The target was a bacterial protein listed as a fusion of alkaline phosphatase and a chaperone DnaJ domain-containing protein, possibly represented here by a single domain.

Target sequence: MLPLLFTPVTKGSGGSGGSGGSGRDLRAELPLTLEEAFHGGERVVEVAGRRVSVRIPPGVREGSVIRVPGMGGQGNPPGDLLLVVRLLPH

Starting nanobody, numbered sequentially along the chain: QVQLQESGGGLVQAGSSLRLACAATGSTSGINDMGWYRQAPGKQRGMVAIISNGGRTKYADSVKGRFTISRDNAKNTVYLQMNSLKPEDTATYYCHAEQYEEEEGEPWISNYWGQGTQVTVSS

This is the structural model for those sequences.
Amino acid sequence: MLPLLFTPVTKGSGGSGGSGGSGRDLRAELPLTLEEAFHGGERVVEVAGRRVSVRIPPGVREGSVIRVPGMGGQGNPPGDLLLVVRLLPH
Amino acid sequence: QVQLQESGGGLVQAGSSLRLACAATGSTSGINDMGWYRQAPGKQRGMVAIISNGGRTKYADSVKGRFTISRDNAKNTVYLQMNSLKPEDTATYYCHAEQYEEEEGEPWISNYWGQGTQVTVSS
């Protein structure tokens, strides 16, 4: 399990939550070694106390965005989880 | 958005067969790999079988020779034929689809998951 720091993607104050507004997208960097990026695989990441399963396809590149729809911020509809690949030096 | 709906799960005796199906609906352009994953209670979700839009397949070692994944691209549907079922195959089976998109010049890879279908194999 990989605990990541997430930031909301939508801008603006967002102060009125009373009428069933849409959930915000959550964005985090996903650090991968070159070997991990080459092989791909499955990861479990933690989002707001939830476990989210993510497949990483083989051959992802620096800056690739892996999106898991509906796994971002709560709302109607919920926001998306956005993981931005950051390749680690070896 | 893509929606995935699994079907075909159930309770069967060891040695039996089941066929799972998963239909993808919605904005399905750009779907590449589709597959089946499974999760038993207390375990992490694990790959069972993956099939590309070109028909290339990959299987977990524990199911090779017993399970066959296939795909009908015209229906955006993936199937899992499960033969010679064992109690250790008992799990919730999840459909997965990978969709490639481009947004603002950036490559995006969307992970879609179904809600799961239960397969229970009794001894």

All structures and changes in binding described here were predicted by a computational model, not measured.

The first design carried S110Y in the nanobody's CDR3, and it was inferior by the score. Ser110 had hydrogen-bonded to the target's Arg67 and rested against it. With tyrosine there, the model found no reliable binding arrangement, so there were no new contacts to inspect. Tyrosine keeps a hydroxyl but holds it much farther from the backbone, probably too far to reproduce the serine's bond.

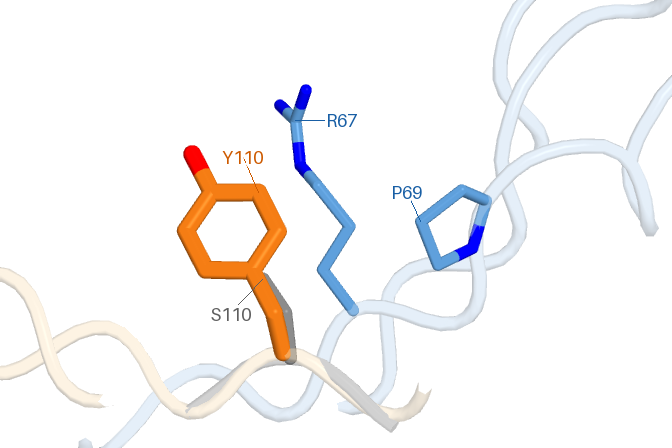
The S110Y mutation beside Arg67 and Pro69, with the old side chain in gray, the new one in orange and target residues in blue. Dashes in these pictures mark polar contacts in a single prediction; the text goes by what most predictions agree on, which may be fewer bonds.

Combining I50M, I109K and S110I lowered predicted affinity sharply. Ile50, in CDR2, had only grazed the target's Arg55, but Ile109 had packed against target Pro57 and formed backbone hydrogen bonds with Val65 and Arg67. The complex could no longer be modelled with confidence. A lysine between target arginines and the loss of the Ser110 hydroxyl were both plausible liabilities, though their effects could not be separated.

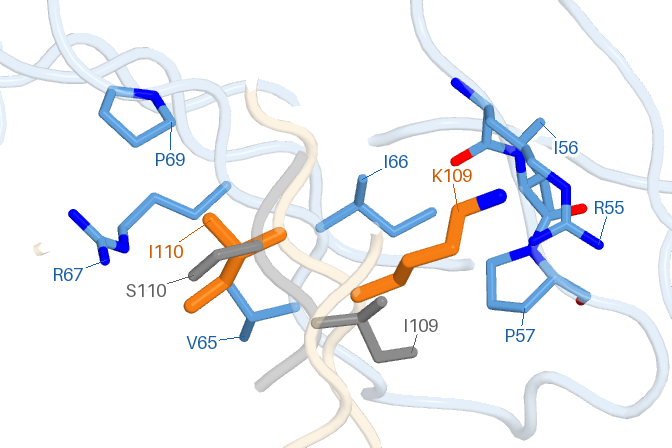
I109K and S110I overlaid on the parent pose, near target Arg55, Pro57, Val65 and Arg67.

The next design, with E98N, W108Y and I109L, was strongly disfavored by the calculation. In the nanobody, Glu98 had formed a salt bridge with the target's Arg55 and touched Pro57, while Trp108 had lain across target Val65, Arg67 and Leu82. These mutations removed the charge, shrank the ring and reshaped residue 109 all at once. No dependable pose emerged to show which mattered most.

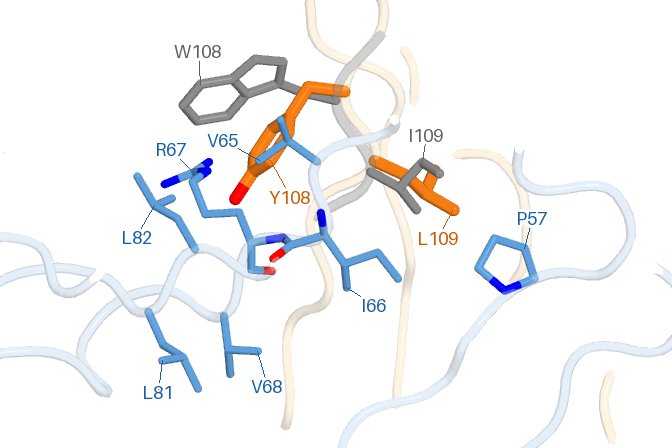
I109L and W108Y overlaid on the parent pose, with target Pro57, Val65, Arg67 and Leu82.

H96N, P107I and N111D together were predicted to be very harmful. The nanobody's His96 had packed on target Arg55, and Pro107 had made a backbone hydrogen bond with Val65. Asn111 had linked two target strands, bonding to the backbones of both Arg55 and Arg67. Aspartate might seem attractive among arginines, but its side chain cannot donate a hydrogen bond as an amide does. That was only one possible explanation, since the variant's placement was uncertain.

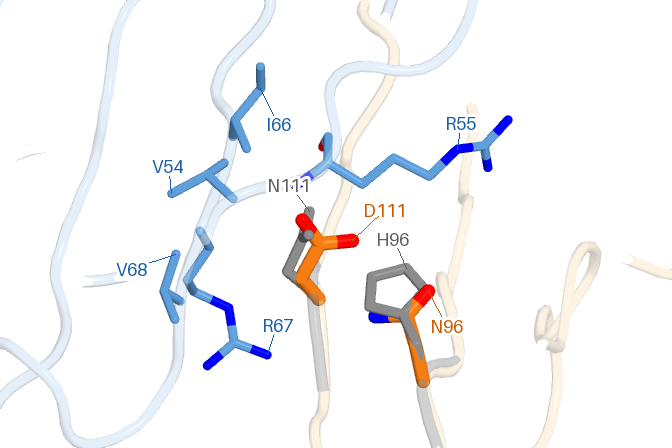
N111D and H96N overlaid on the parent pose, beside target Val54, Arg55 and Arg67.

With I109Q alone, predicted affinity fell steeply. Glutamine could in principle have made the same backbone bonds to the target's Val65 and Arg67, yet the model settled on no convincing pose. This pointed to the side chain: a flexible, polar amide was probably a poor substitute for compact isoleucine against the nonpolar ring of target Pro57.

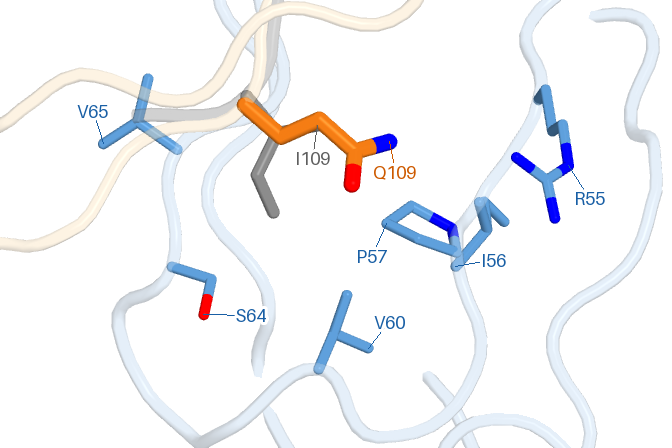
I109Q overlaid on the parent pose, among target Pro57, Val60, Ser64 and Val65.

The Y112K design was far inferior by the score. Tyr112 of the nanobody had packed on the target's Pro69 and hydrogen-bonded to Arg67, whereas the lysine variant could not be placed reliably. Rings stack well on proline, and lysine presumably gave up that fit while bringing a positive charge close to the arginine.

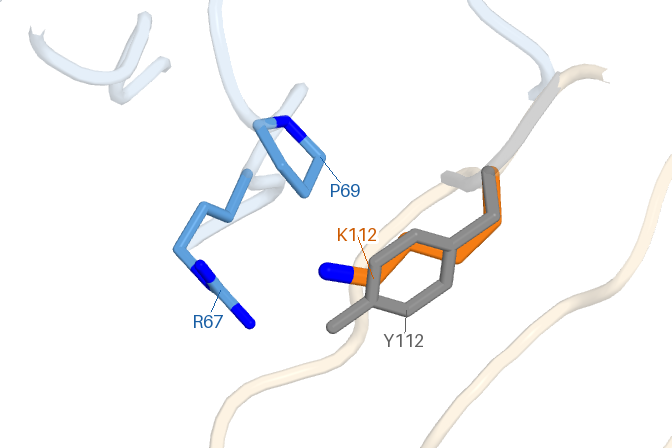
Y112K overlaid on the parent pose, next to target Arg67 and Pro69.

The calculation disfavored the combination of E98V, S110N and N111L. Valine could not keep the salt bridge to target Arg55, leucine had no amide to bond with that residue's backbone, and asparagine replaced the small hydroxyl that had met Arg67. The setback was plain, though smaller than for the preceding combinations. With no trustworthy pose, the contacts could not explain that difference.

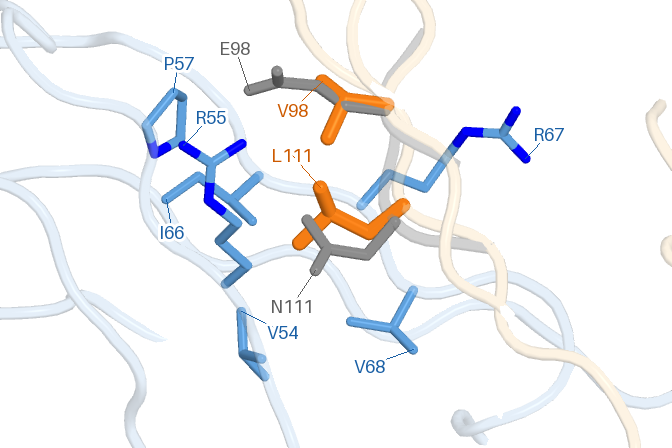
N111L and E98V overlaid on the parent pose, near target Val54, Arg55, Pro57 and Arg67.

N111H by itself was predicted to do substantial harm. Asn111 had both packed against the target's Arg55 and bonded to its backbone, and the histidine variant yielded no well-defined complex. Histidine can also donate and accept hydrogen bonds, so polarity alone was apparently insufficient. Its ring may have been too bulky or wrongly angled for the space between the target strands.

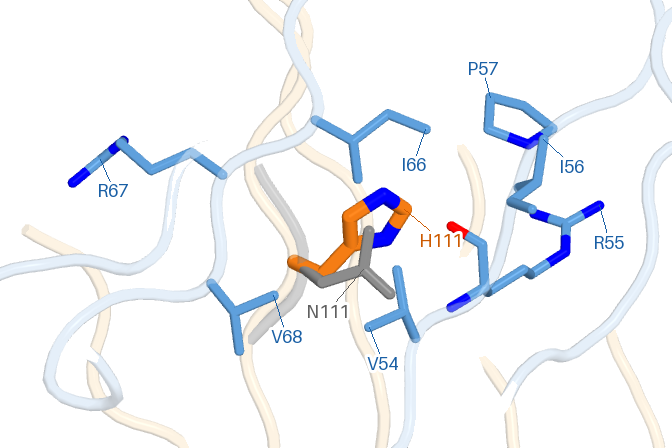
N111H overlaid on the parent pose, with target Val54, Arg55, Ile66 and Arg67.

Introducing H96Y, P107V and N111W brought a large decrease in predicted affinity. Both nanobody residues that had packed on target Arg55 became larger aromatics, and the residue bonded to Val65 became branched near its backbone. The binding arrangement was again unresolved. Crowding at position 111 would agree with the histidine result, but the other mutations could have contributed. The starting nanobody remained the parent sequence.

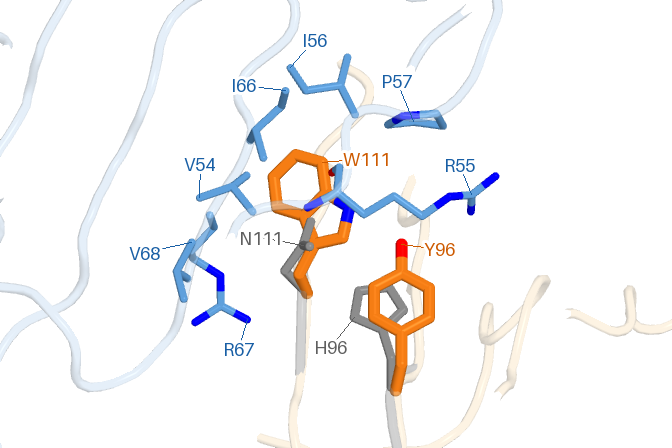
N111W and H96Y overlaid on the parent pose, around target Val54, Arg55, Ile66 and Arg67.

The P107L design was superior by the score and became the parent sequence. Leu107 made the same backbone hydrogen bond with the target's Val65 as proline had, and gained no steady side-chain contact, so its contacts did not explain the improvement. Removing the proline ring may have let CDR3 lie more comfortably along the target strand. Isoleucine and valine had appeared here only alongside other mutations, leaving open whether they could do the same.

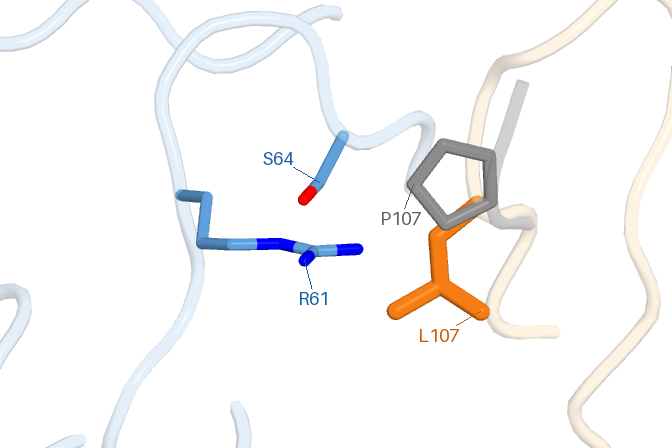
P107L shown with target Arg61 and Ser64.

On this new parent sequence, H96Y, N111Y and Y112F were heavily disfavored by the calculation. Asn111 had by then been packing on the target's Val54 as well as Arg55, and tyrosine put a large ring into that close-fitting site. Position 96 also grew, while phenylalanine at 112 lacked the hydroxyl that had reached target Arg67. The modelled complex was too uncertain to apportion the loss.

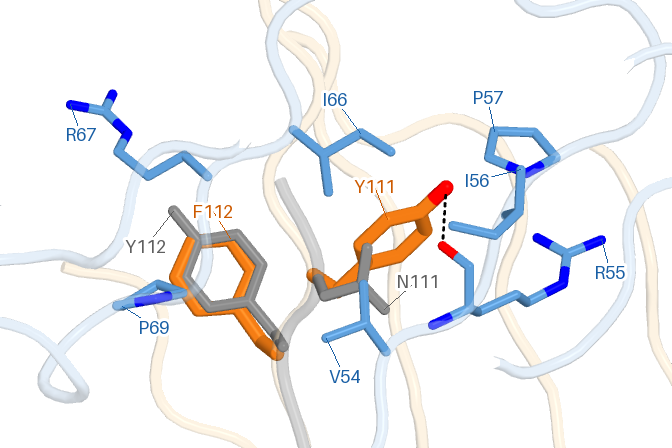
N111Y and Y112F with target Val54, Arg55, Arg67 and Pro69.

A design with L107I, I109M and Y112N was much inferior by the score. It exchanged the newly acquired leucine for its isomer, put a longer, more flexible side chain against target Pro57, and removed the ring that had covered Pro69. No credible pose resulted. Keeping positions 107 and 109 hydrophobic was not enough in this combination, although the change at 112 might have accounted for the loss.

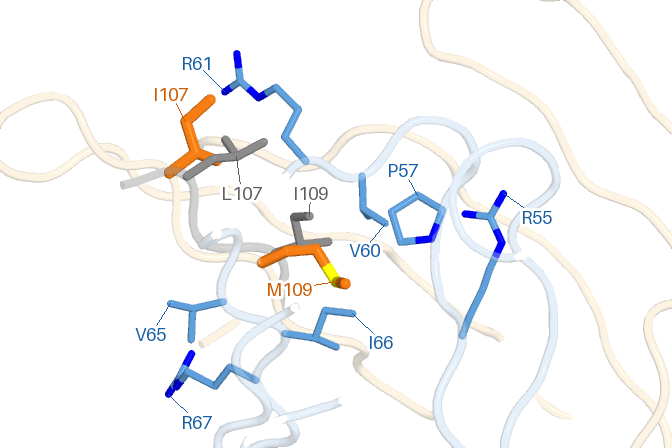
I109M and L107I overlaid on the parent pose, near target Pro57, Val60, Arg61 and Val65.

With T28I, E98D and W108V, predicted affinity increased greatly, and all three mutations were carried into the parent sequence. Residue 28, in CDR1, had no persistent contact with the target before or after. Asp98 kept the salt bridge to target Arg55 but no longer touched Pro57. Val108 still packed on Arg67, giving up the tryptophan's contacts with Val65 and Leu82.

A shorter acid may have held the salt bridge with less freedom, and valine, which suits extended backbones, may have steadied the pairing with the target strand. The contacts alone did not account for the gain, and no mutation could be credited individually. The broad tryptophan surface was nevertheless dispensable in this setting.

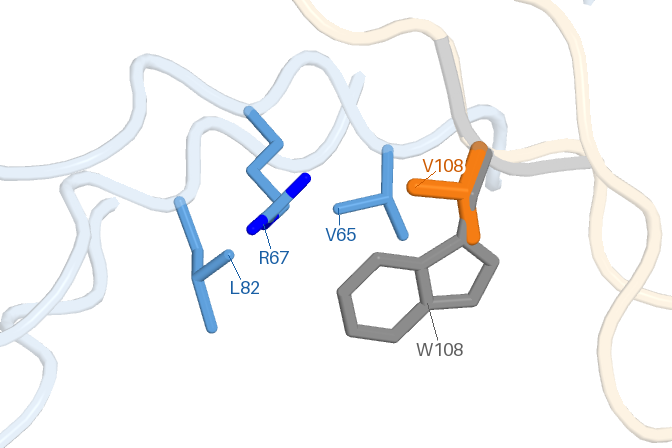
W108V beside target Val65, Arg67 and Leu82.

I109L, now made on its own, was predicted to be severely harmful. Like isoleucine, Leu109 packed on the target's Pro57 and kept the backbone bonds to Val65 and Arg67. Nearby, however, the nanobody's Leu107 lost its backbone bond to Val65. Moving the side-chain branch outward by one carbon seemed to disturb the strand pairing. Together with the glutamine result, this suggested that the site needed isoleucine's shape as well as its hydrophobicity.

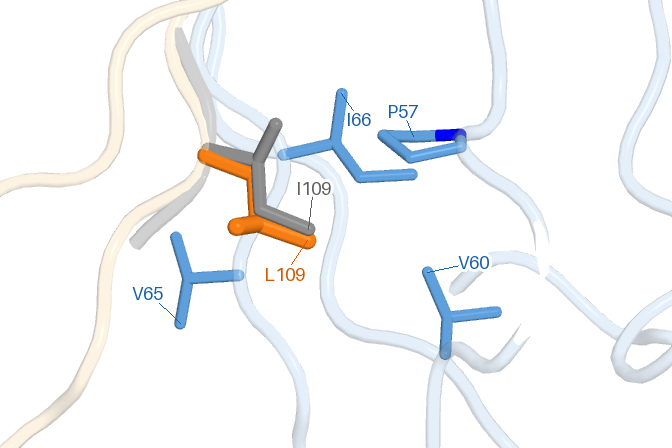
I109L among target Pro57, Val60, Val65 and Ile66.

The calculation strongly disfavored N111S. Ser111 retained the backbone bond to the target's Arg67 but lost the hydrogen bond to the Arg55 backbone and the packing on Val54 and Arg55. Elsewhere, the nanobody's Glu103 gained a salt bridge with Arg67, which did not compensate. Serine was probably too short to reach the second target strand.

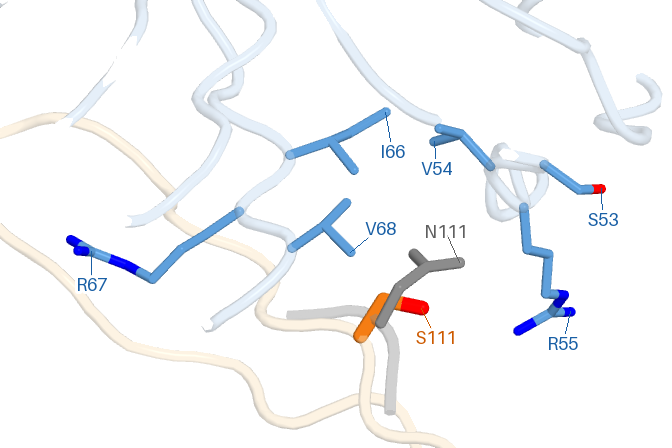
N111S with target Ser53, Val54, Arg55 and Arg67.

Predicted affinity also decreased with N111Q, though less severely. Gln111 kept the bonds to the backbones of target Arg55 and Arg67, and packed on Arg55 and Ile66 instead of Val54 and Arg55. The framework lost contacts, however: Tyr37 no longer hydrogen-bonded to target Glu42, Arg45 no longer packed on Ser53, and Trp113 lost its bond to the Ser53 backbone. The extra methylene apparently preserved the amide's interaction at the cost of shifting the nanobody.

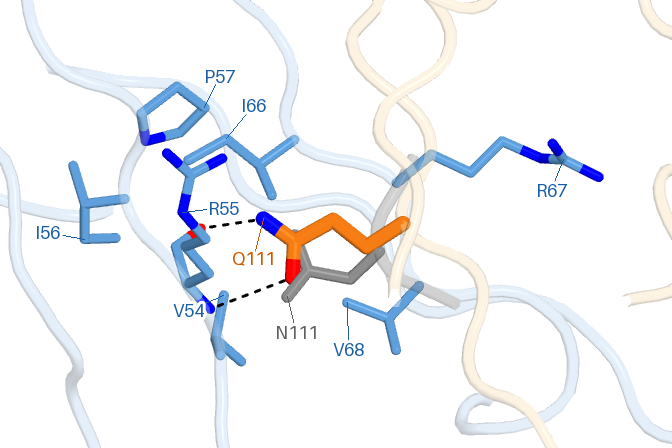
N111Q with target Val54, Arg55, Ile66 and Arg67.

Y112H was predicted to be harmless, scoring about level with the parent sequence, and was not retained. In that parent, Tyr112 packed on the target's Pro69 but no longer hydrogen-bonded to Arg67. His112 made only glancing contact with Pro69. Close packing there thus seemed optional, and the earlier lysine penalty may have owed more to charge or flexibility, although it arose in a different background.

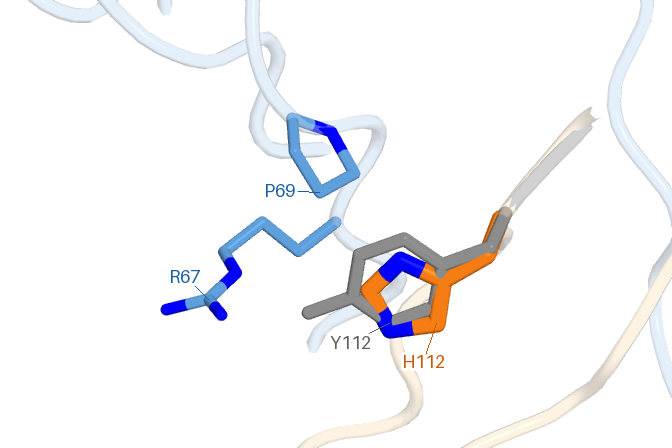
Y112H next to target Arg67 and Pro69.

The best design overall carried T28I, E98D, P107L and W108V. It was far superior to the starting nanobody by the score, and its interface was modelled with confidence.

Final sequence: QVQLQESGGGLVQAGSSLRLACAATGSISGINDMGWYRQAPGKQRGMVAIISNGGRTKYADSVKGRFTISRDNAKNTVYLQMNSLKPEDTATYYCHADQYEEEEGELVISNYWGQGTQVTVSS

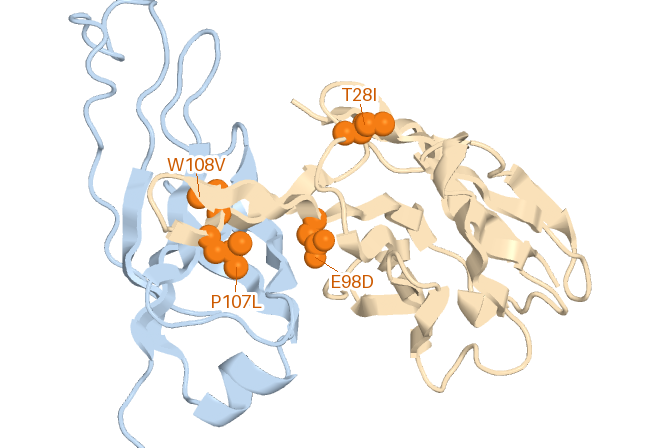
The final complex, with the target in pale blue, the nanobody in pale orange and the side chains that differ from the start as orange spheres.

For this target, the predictions favored a CDR3 that paired its backbone with the strand carrying Val65 and Arg67, through nanobody residues 107, 109 and 111. The most demanding side chains were Ile109, nonpolar and branched near the backbone against target Pro57, and Asn111, an amide of just the length needed to reach the Arg55 backbone. Leucine was preferred to proline at 107, and small, polar Ser110 to tyrosine beside Arg67. Valine at 108 and aspartate at 98 were favored as part of a combination, while position 112 accepted tyrosine or histidine.

Around this core, the nanobody's Asp33 and Asp98 formed salt bridges with target Arg55, His96 packed on the same arginine, and Tyr100 lay against Pro57. Framework residues Tyr37, Arg45 and Trp113 held the target's Glu42 and Ser53. The calculations argued against lysine near the target's arginines, against shorter, longer or bulkier side chains at 111, and against even conservative changes at 109 that loosened the backbone pairing.